The target is an Lrp/AsnC family transcriptional regulator.

Target sequence: MARNDKAPHEHARTEQVPPDGALSGKAPARIDDEIDAGIVREISANARATLSDLSTAVALSVSAVQTRLRRLEARGVITGYRAIVEPAAVGKPLAAFVEITPLDPGQPDNAPELLEHLAEIEACHSIAGDASYILFVRVASPRHLEGLIRDIRSAASVSTRTTVVLQTFYENRPILPA

Starting minibinder: SEELLEKAKEFLEELFADYFENGSVEFYEDDENYEDGAYLYLEINLDDDDDDDDDAIYVYVYVTPNYIQLTEDYVPRR

This is the structural model for those sequences.
């Protein structure tokens, strides 16, 4: 989330809203309150932090923290909670990045939609560079990876460039450091 | 570097296991070394190509201690 770096006298109270009346999803609110930043920092580091833990960390009552936490969730600042799981423990020890480029640049640019059904793809990003998108995948084995690459090529009519991860030094670090 | 190449070959043998079982994949090492990696070539022969052009497909593989990268020319099987 980027900070607003406009001059202070131009700091308006106007929230960003969707540009039209269509329901395109919620725009995330910015954090501009030190208490809210503290709550997000604590819960980003430990999602199992109790309201009592948060209350102590930001020096507010439990009820005040709960109200702020609910607001952060409703406004889309906190988008969800999930366990961080060891991939090998669920049979997915092999990770790779797969860069993809449409075989026919004249075709519609819809690779993310065409690939959404492949559950092995954990992330799909549009990128600036030689390739059009980069995927992050987790699979059980090199043989499974070969099959997935084939499925990606077939489903989205793309060429691929695959970079296999041999060692992960760190990942899933808190977005706000403590 | 020889240890790095041997680990990479083990991975590639599993990646292309179907082709090794048919005797259709061979490794070739590039004799040029780069600061932090090495290149391998895989020659993949496809017997069921209806175009009957007999061309082998070459896959260039760059190997480092931290990653293995296959080129965009990788098309082992439909």
């Amino acid at each position: 989330m980027a900070r607003n770096d406009k001059a202070p006298h131009e700091h308006a109270r106007t929230e960003q809203v969707p540009p039209d009346g269509a329901l395109s999803g919620k725009a995330p609110a910015r954090i501009d309150d030190e208490i809210d930043a503290g709550i997000v920092r604590e819960i980003s580091a430990n999602a199992r932090a109790t309201l009592s833990d948060l209350s102590t960390a930001v020096a507010l009552s439990v009820s005040a923290v709960q109200t702020r936490l609910r607001r952060l969730e409703a406004r889309g600042v906190i988008t969800g909670y999930r366990a961080i799981v060891e991939p090998a423990a669920v049979g997915k020890p092999l990770a790779a990045f797969v860069e993809i480029t449409p075989l026919d640049p004249g075709q519609p640019d819809n690779a993310p939609e065409l690939l959404e059904h492949l559950a092995e793809i954990e992330a799909c990003h549009s990128i600036a560079g030689d390739a059009s998108y980069i995927l992050f995948v987790r699979v059980a084995s090199p043989r499974h990876l070969e099959g997935l690459i084939r499925d990606i090529r077939s489903a989205a009519s793309v060429s691929t460039r695959t970079t296999v991860v041999l060692q992960t030094f760190y990942e899933n670090r808190p977005i706000l450091p403590a | 570097s020889e240890e790095l190449l041997e680990k990479a070959k083990e991975f590639l043998e599993e990646l292309f296991a179907d082709y090794f079982e048919n005797g259709s994949v061979e490794f070739y090492e590039d004799d040029e070394n780069y600061e932090d990696g090495a290149y391998l070539y895989l020659e993949i022969n496809l017997d069921d190509d209806d175009d009957d052009d007999d061309d082998a497909i070459y896959v260039y593989v760059y190997v480092t201690p931290n990653y293995i990268q296959l080129t965009e020319d990788y098309v082992p099987r439909r």

The structures and binding effects described here all come from computation, not experiment.

## Variant 1: L15Y

The predicted verdict on L15Y in the binder is improved binding. L15, on the first helix, rests against the target's P142, L145 and E146, and tyrosine keeps the same partners. Its broad ring probably covers this partly nonpolar patch more fully. This variant becomes the current lead.

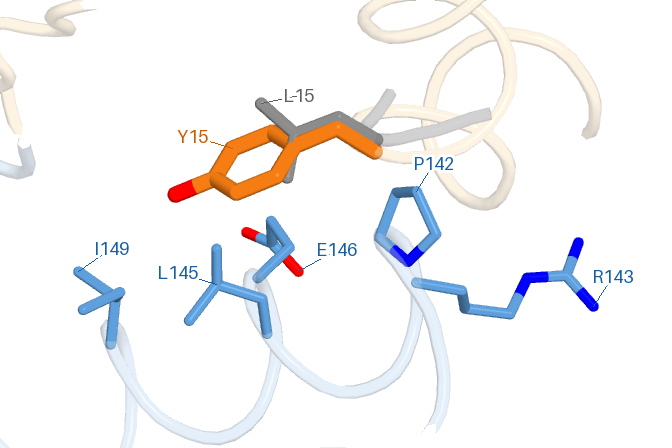
L15Y beside target P142, L145 and E146, with the old side chain gray, the new one orange and target residues blue. Only one of the repeated predictions is pictured each time, with dashes for its possible hydrogen bonds; only those that persist from model to model count as bonds in the text.

## Variant 2: E14W, Y15T, I68N

Carrying E14W, Y15T and I68N, the modelled complex appears far less stable than the current lead's. In the lead, E14 and Y15 meet the target's P142, while I68, on the fourth strand, pairs its backbone with target V164 and leans on L166. The variant cannot be placed reliably, so its contacts are unknown, and this comparison singles out no replacement.

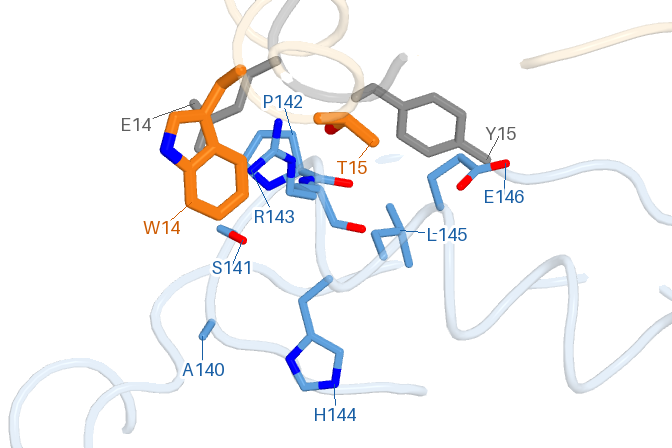
Y15T and E14W laid onto the earlier design's pose, near target P142, L145 and E146.

## Variant 3: E14H, L70E, E72D

The predicted affinity of the E14H, L70E, E72D variant decreases. H14 still meets target P142, and E70 keeps its backbone pairing with target T162 while adding hydrogen bonds to the backbone there and at R161. The shorter D72, however, loses both E72's salt bridge to target R153 and its backbone pairing with T160. That loosening of the strand may contribute, though the replacements are not separated.

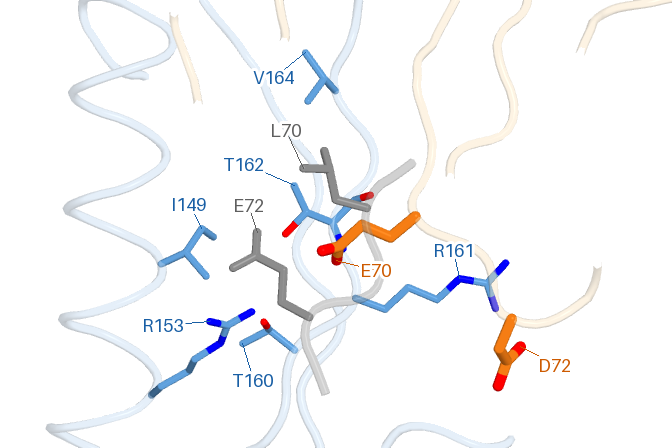
L70E and E72D near target R153, T160, R161 and T162.

## Variant 4: E14Q

Following E14Q, computed affinity is maintained relative to the current lead. Glutamine lies against the target's P142 just as glutamate does. The two have similar shapes, so the negative charge seems to matter little here. The lead keeps E14.

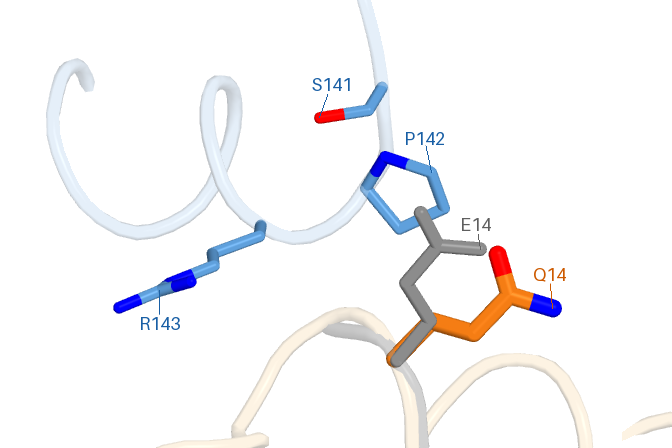
E14Q beside target S141, P142 and R143.

## Variant 5: E14W

Predicted affinity after E14W stands far below that of the current lead. E14's contact with target P142 gives way to a complex with no dependable arrangement. A bulky, rigid indole may not fit where a flexible chain does. This replacement alone could account for the drop in variant 2, although it does not clear the other two.

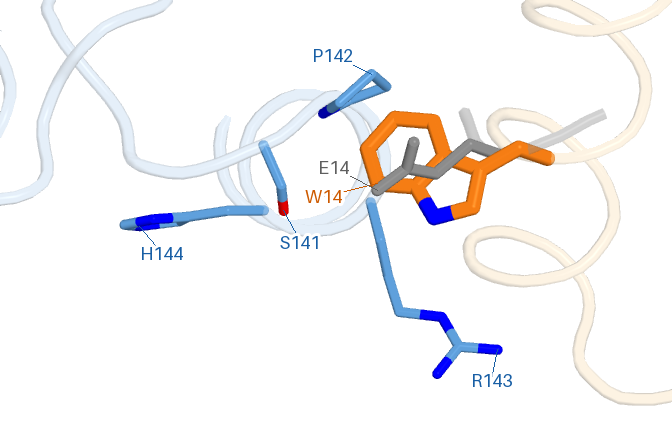
E14W laid onto the earlier design's pose, near target P142 and R143.

## Variant 6: L70F

With L70F, modelled binding comes out stronger than for the current lead. L70 holds the target's T162 through backbone hydrogen bonding, and phenylalanine preserves this while adding side-chain packing against the same residue. Nearby, binder Q69 gains packing on target T163, while binder F16 loses touch with target E146. The ring plausibly helps by covering the paired strands, and this variant becomes the lead.

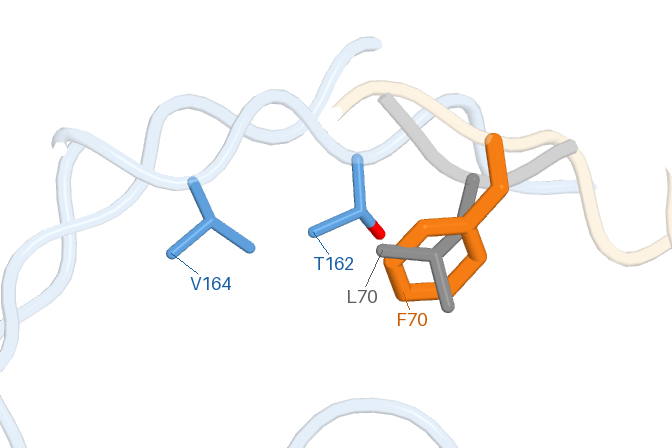
L70F beside target T162 and V164.

## Variant 7: F11W, Y19I, F70H

For F11W, Y19I and F70H together, the predicted verdict is much worse binding. In the lead, F11 nestles among the target's L94, P142 and V164, F70 covers T162, and binder Y19 has no consistent partner. The variant's position on the target is uncertain. Crowding at position 11 or added polarity at 70 could be responsible, but neither is tested alone.

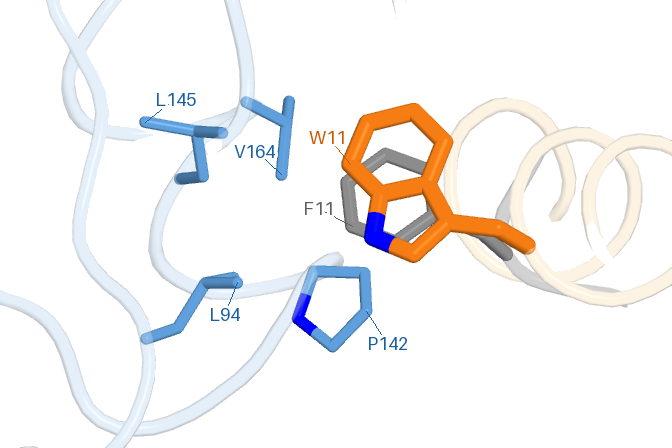
F11W among target L94, P142, L145 and V164.

## Variant 8: Y15E, E72V, R77H

Carrying Y15E, E72V and R77H, the complex is predicted to be far less stable than the current lead's. E15 keeps tyrosine's partners and hydrogen-bonds to the backbone of target E146, but brings a charge to a partly nonpolar patch beside an acidic residue. V72 gives up the salt bridge to target R153 and the backbone pairing with T160, while H77 loses a glancing contact with target R150. The changes at 15 and 72 both look costly, though their shares are unknown.

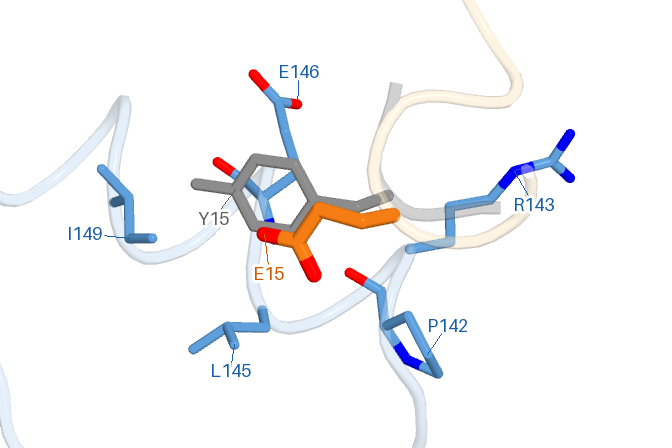
Y15E beside target P142, L145 and E146.

## Variant 9: Y67H

The Y67H variant's predicted affinity decreases sharply. Histidine, like tyrosine, sits against the target's T163 from the binder's fourth strand, but binder Q69 loses its packing on that threonine. A smaller, more polar ring may support this stretch less well, although the modest contact changes do not explain so large a drop.

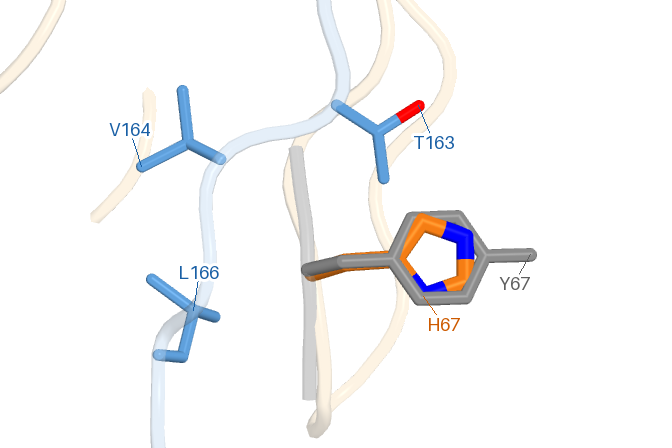
Y67H near target T163, V164 and L166.

## Variant 10: V75W

Following V75W, expected affinity holds at the current lead's level. V75, in the binder's terminal loop, only grazes target R153, whereas tryptophan reaches target L103. A new nonpolar contact need not bring a gain, perhaps because the loop is mobile. The lead keeps V75.

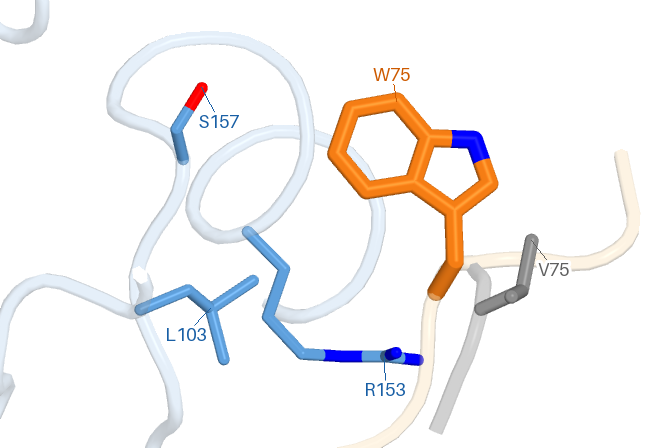
V75W near target L103, R153 and S157.

## Variant 11: E72Q

Computed affinity after E72Q stands level with that of the current lead. Glutamine loses the salt bridge to target R153, yet still lies along that arginine and pairs with the backbone of target T160. The charge thus seems dispensable. D72 and V72 both lose the backbone pairing, which suggests that reach and strand contact matter more. E72 stays.

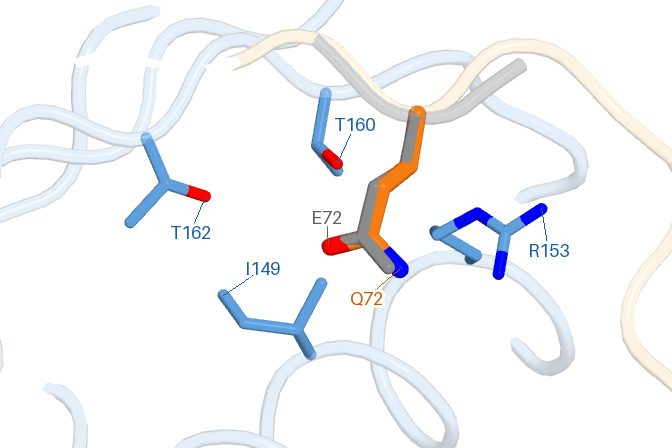
E72Q beside target R153 and T160.

## Variant 12: E14W

With E14W, now in a binder carrying F70, predicted binding comes out far weaker than for the current lead. Here E14 lies against the target's P142 and R143, and tryptophan again leaves no trustworthy binding arrangement. The improved strand evidently does not offset what is probably too much bulk on the helix.

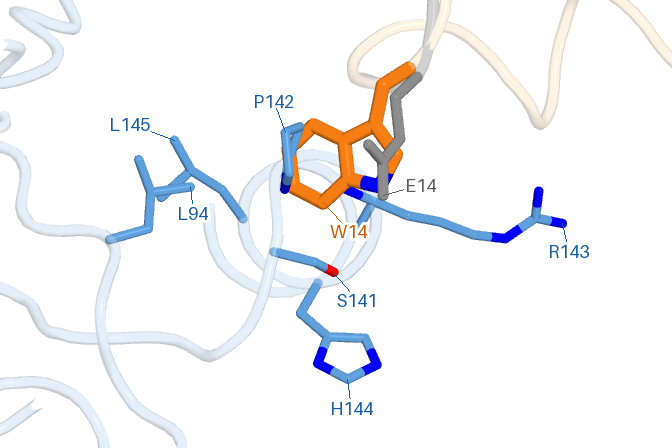
E14W laid onto the earlier design's pose, near target S141, P142 and R143.

## Variant 13: E14L

The computed verdict on E14L is steady binding. Leucine keeps the contact with target P142 and drops the one with R143. Since glutamate, glutamine and leucine perform alike, moderate size appears more important here than polarity. The lead retains E14.

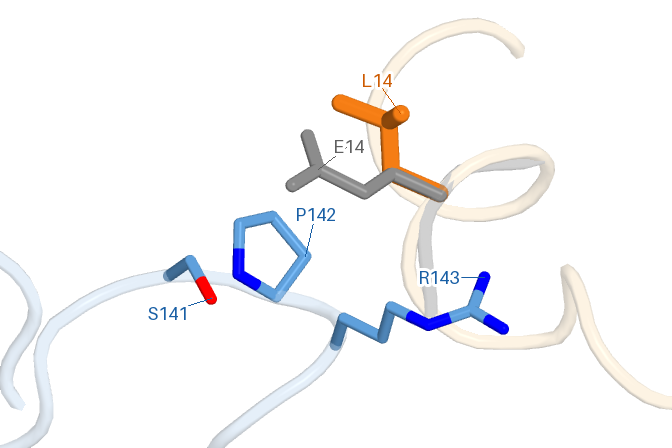
E14L beside target P142 and R143.

## Variant 14: D18Y, T64N, Y67F

Carrying D18Y, T64N and Y67F, the modelled complex appears more stable than the current lead's. D18, on the first helix, forms salt bridges with the target's R143 and R150 but also sits near the like-charged E146; tyrosine makes no lasting target contact. N64, on the third strand, only brushes target L166, as threonine does. F67 keeps the packing on target T163, and unlike histidine it retains a six-membered ring.

Relief of repulsion at 18 or a less polar ring at 67 might help, but the contacts do not settle the cause. All three replacements pass into the new lead.

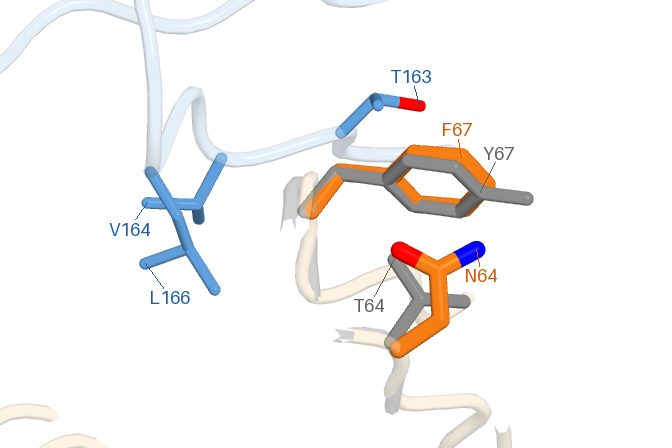
Y67F and T64N near target T163, V164 and L166.

## Variant 15: S24T

The S24T variant's predicted affinity is maintained. Position 24 lies on the binder's first strand, and neither serine nor threonine engages the target consistently. An extra methyl group there has little to act on, and the lead keeps S24.

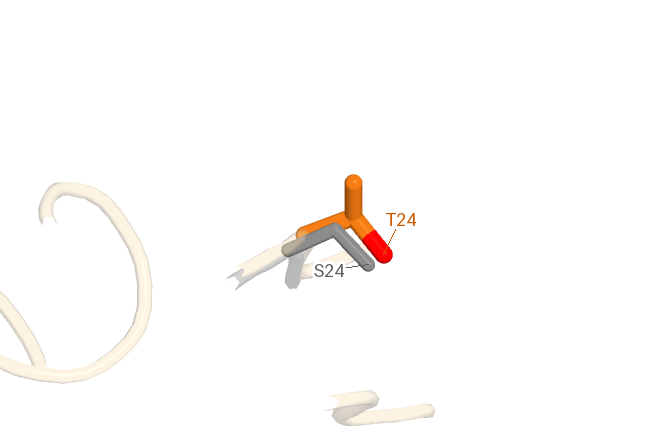
S24T, with no target residue close enough to be drawn.

## Variant 16: Y19Q

Following Y19Q, modelled affinity stays about where the current lead has it. Y19 hydrogen-bonds to target R150 in the starting design, but by now it merely skims target E146, as does glutamine. This helix position seems peripheral, and Y19 remains.

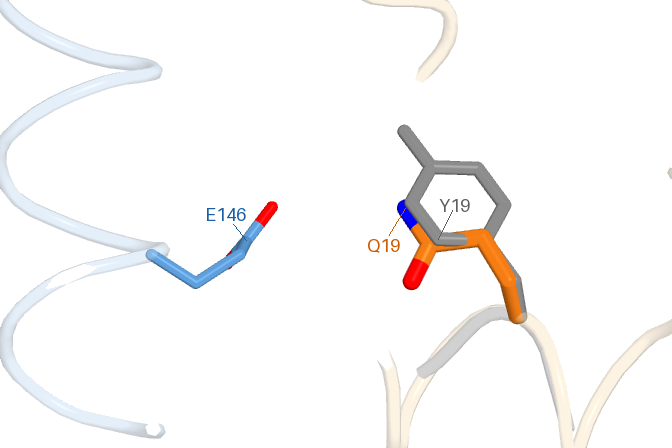
Y19Q beside target E146.

## Variant 17: F11M, Y15F, Q69A

Predicted affinity after F11M, Y15F and Q69A stands far below that of the current lead. In the lead, F11 and Y15 cover the patch around target P142, while Q69 lies across target R161 and T163 and hydrogen-bonds to the latter. The variant yields no reliable placement. It removes a ring, a hydroxyl and most of a side chain at once, so the loss cannot be assigned to any one of them.

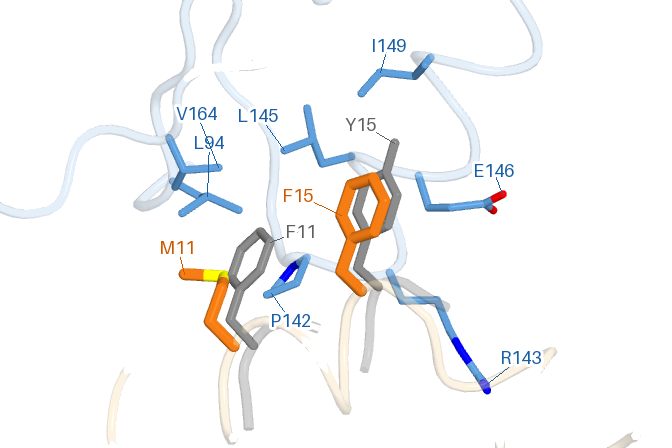
Y15F and F11M near target L94, P142, L145, E146 and V164.

## Variant 18: Q69R

With Q69R, computed binding comes out about equal to the current lead's. Arginine preserves glutamine's packing on target R161 and T163 and the hydrogen bond to T163, while placing a positive charge near R161. A long, hydrogen-bonding side chain seems sufficient despite that likely repulsion. The lead keeps Q69.

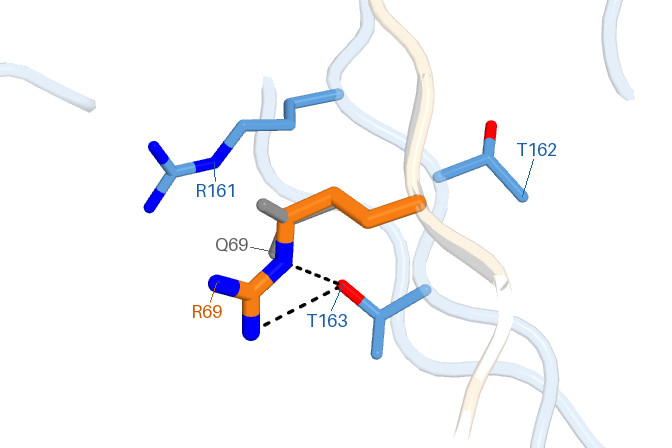
Q69R beside target R161, T162 and T163.

## The final design

The best design overall is variant 14, which carries L15Y, D18Y, T64N, Y67F and L70F. It is predicted to bind far better than the start, with a confidently modelled interface.

Final sequence: SEELLEKAKEFLEEYFAYYFENGSVEFYEDDENYEDGAYLYLEINLDDDDDDDDDAIYVYVYVNPNFIQFTEDYVPRR

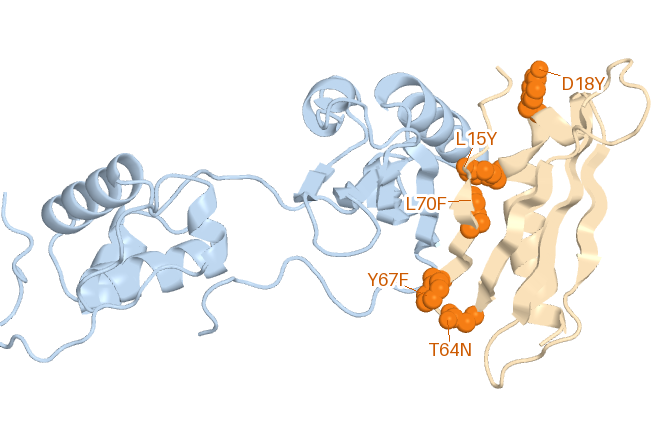
The final complex, with the target pale blue, the binder pale orange and side chains that differ from the start as orange spheres.

The predictions favor a binder that combines helix packing with strand pairing. On the helix, F11 sits among the target's L94, P142 and V164, and tyrosine outperforms leucine at 15 against target P142, L145 and E146. Position 14 suits a medium-sized side chain, charged or not.

Along the strand, binder residues 66, 68, 70 and 72 pair their backbones with target L166, V164, T162 and T160. The favored side chains are phenylalanine or tyrosine at 67, a long hydrogen-bonding residue at 69, phenylalanine at 70, and glutamate or glutamine at 72. I68 rests on target L166, and binder Y74 and P76 lie against target R153. Positions 19, 24 and 75 tolerate the replacements tried, and the salt bridges from 18 and 72 appear optional.

The clearest things to avoid are tryptophan at 14 and histidine at 67, each predicted to weaken binding greatly on its own. Replacing F11, putting a small or charged residue at 15, making 68 or 70 polar, and shortening 69 or 72 also call for caution, though that evidence comes only from combined replacements.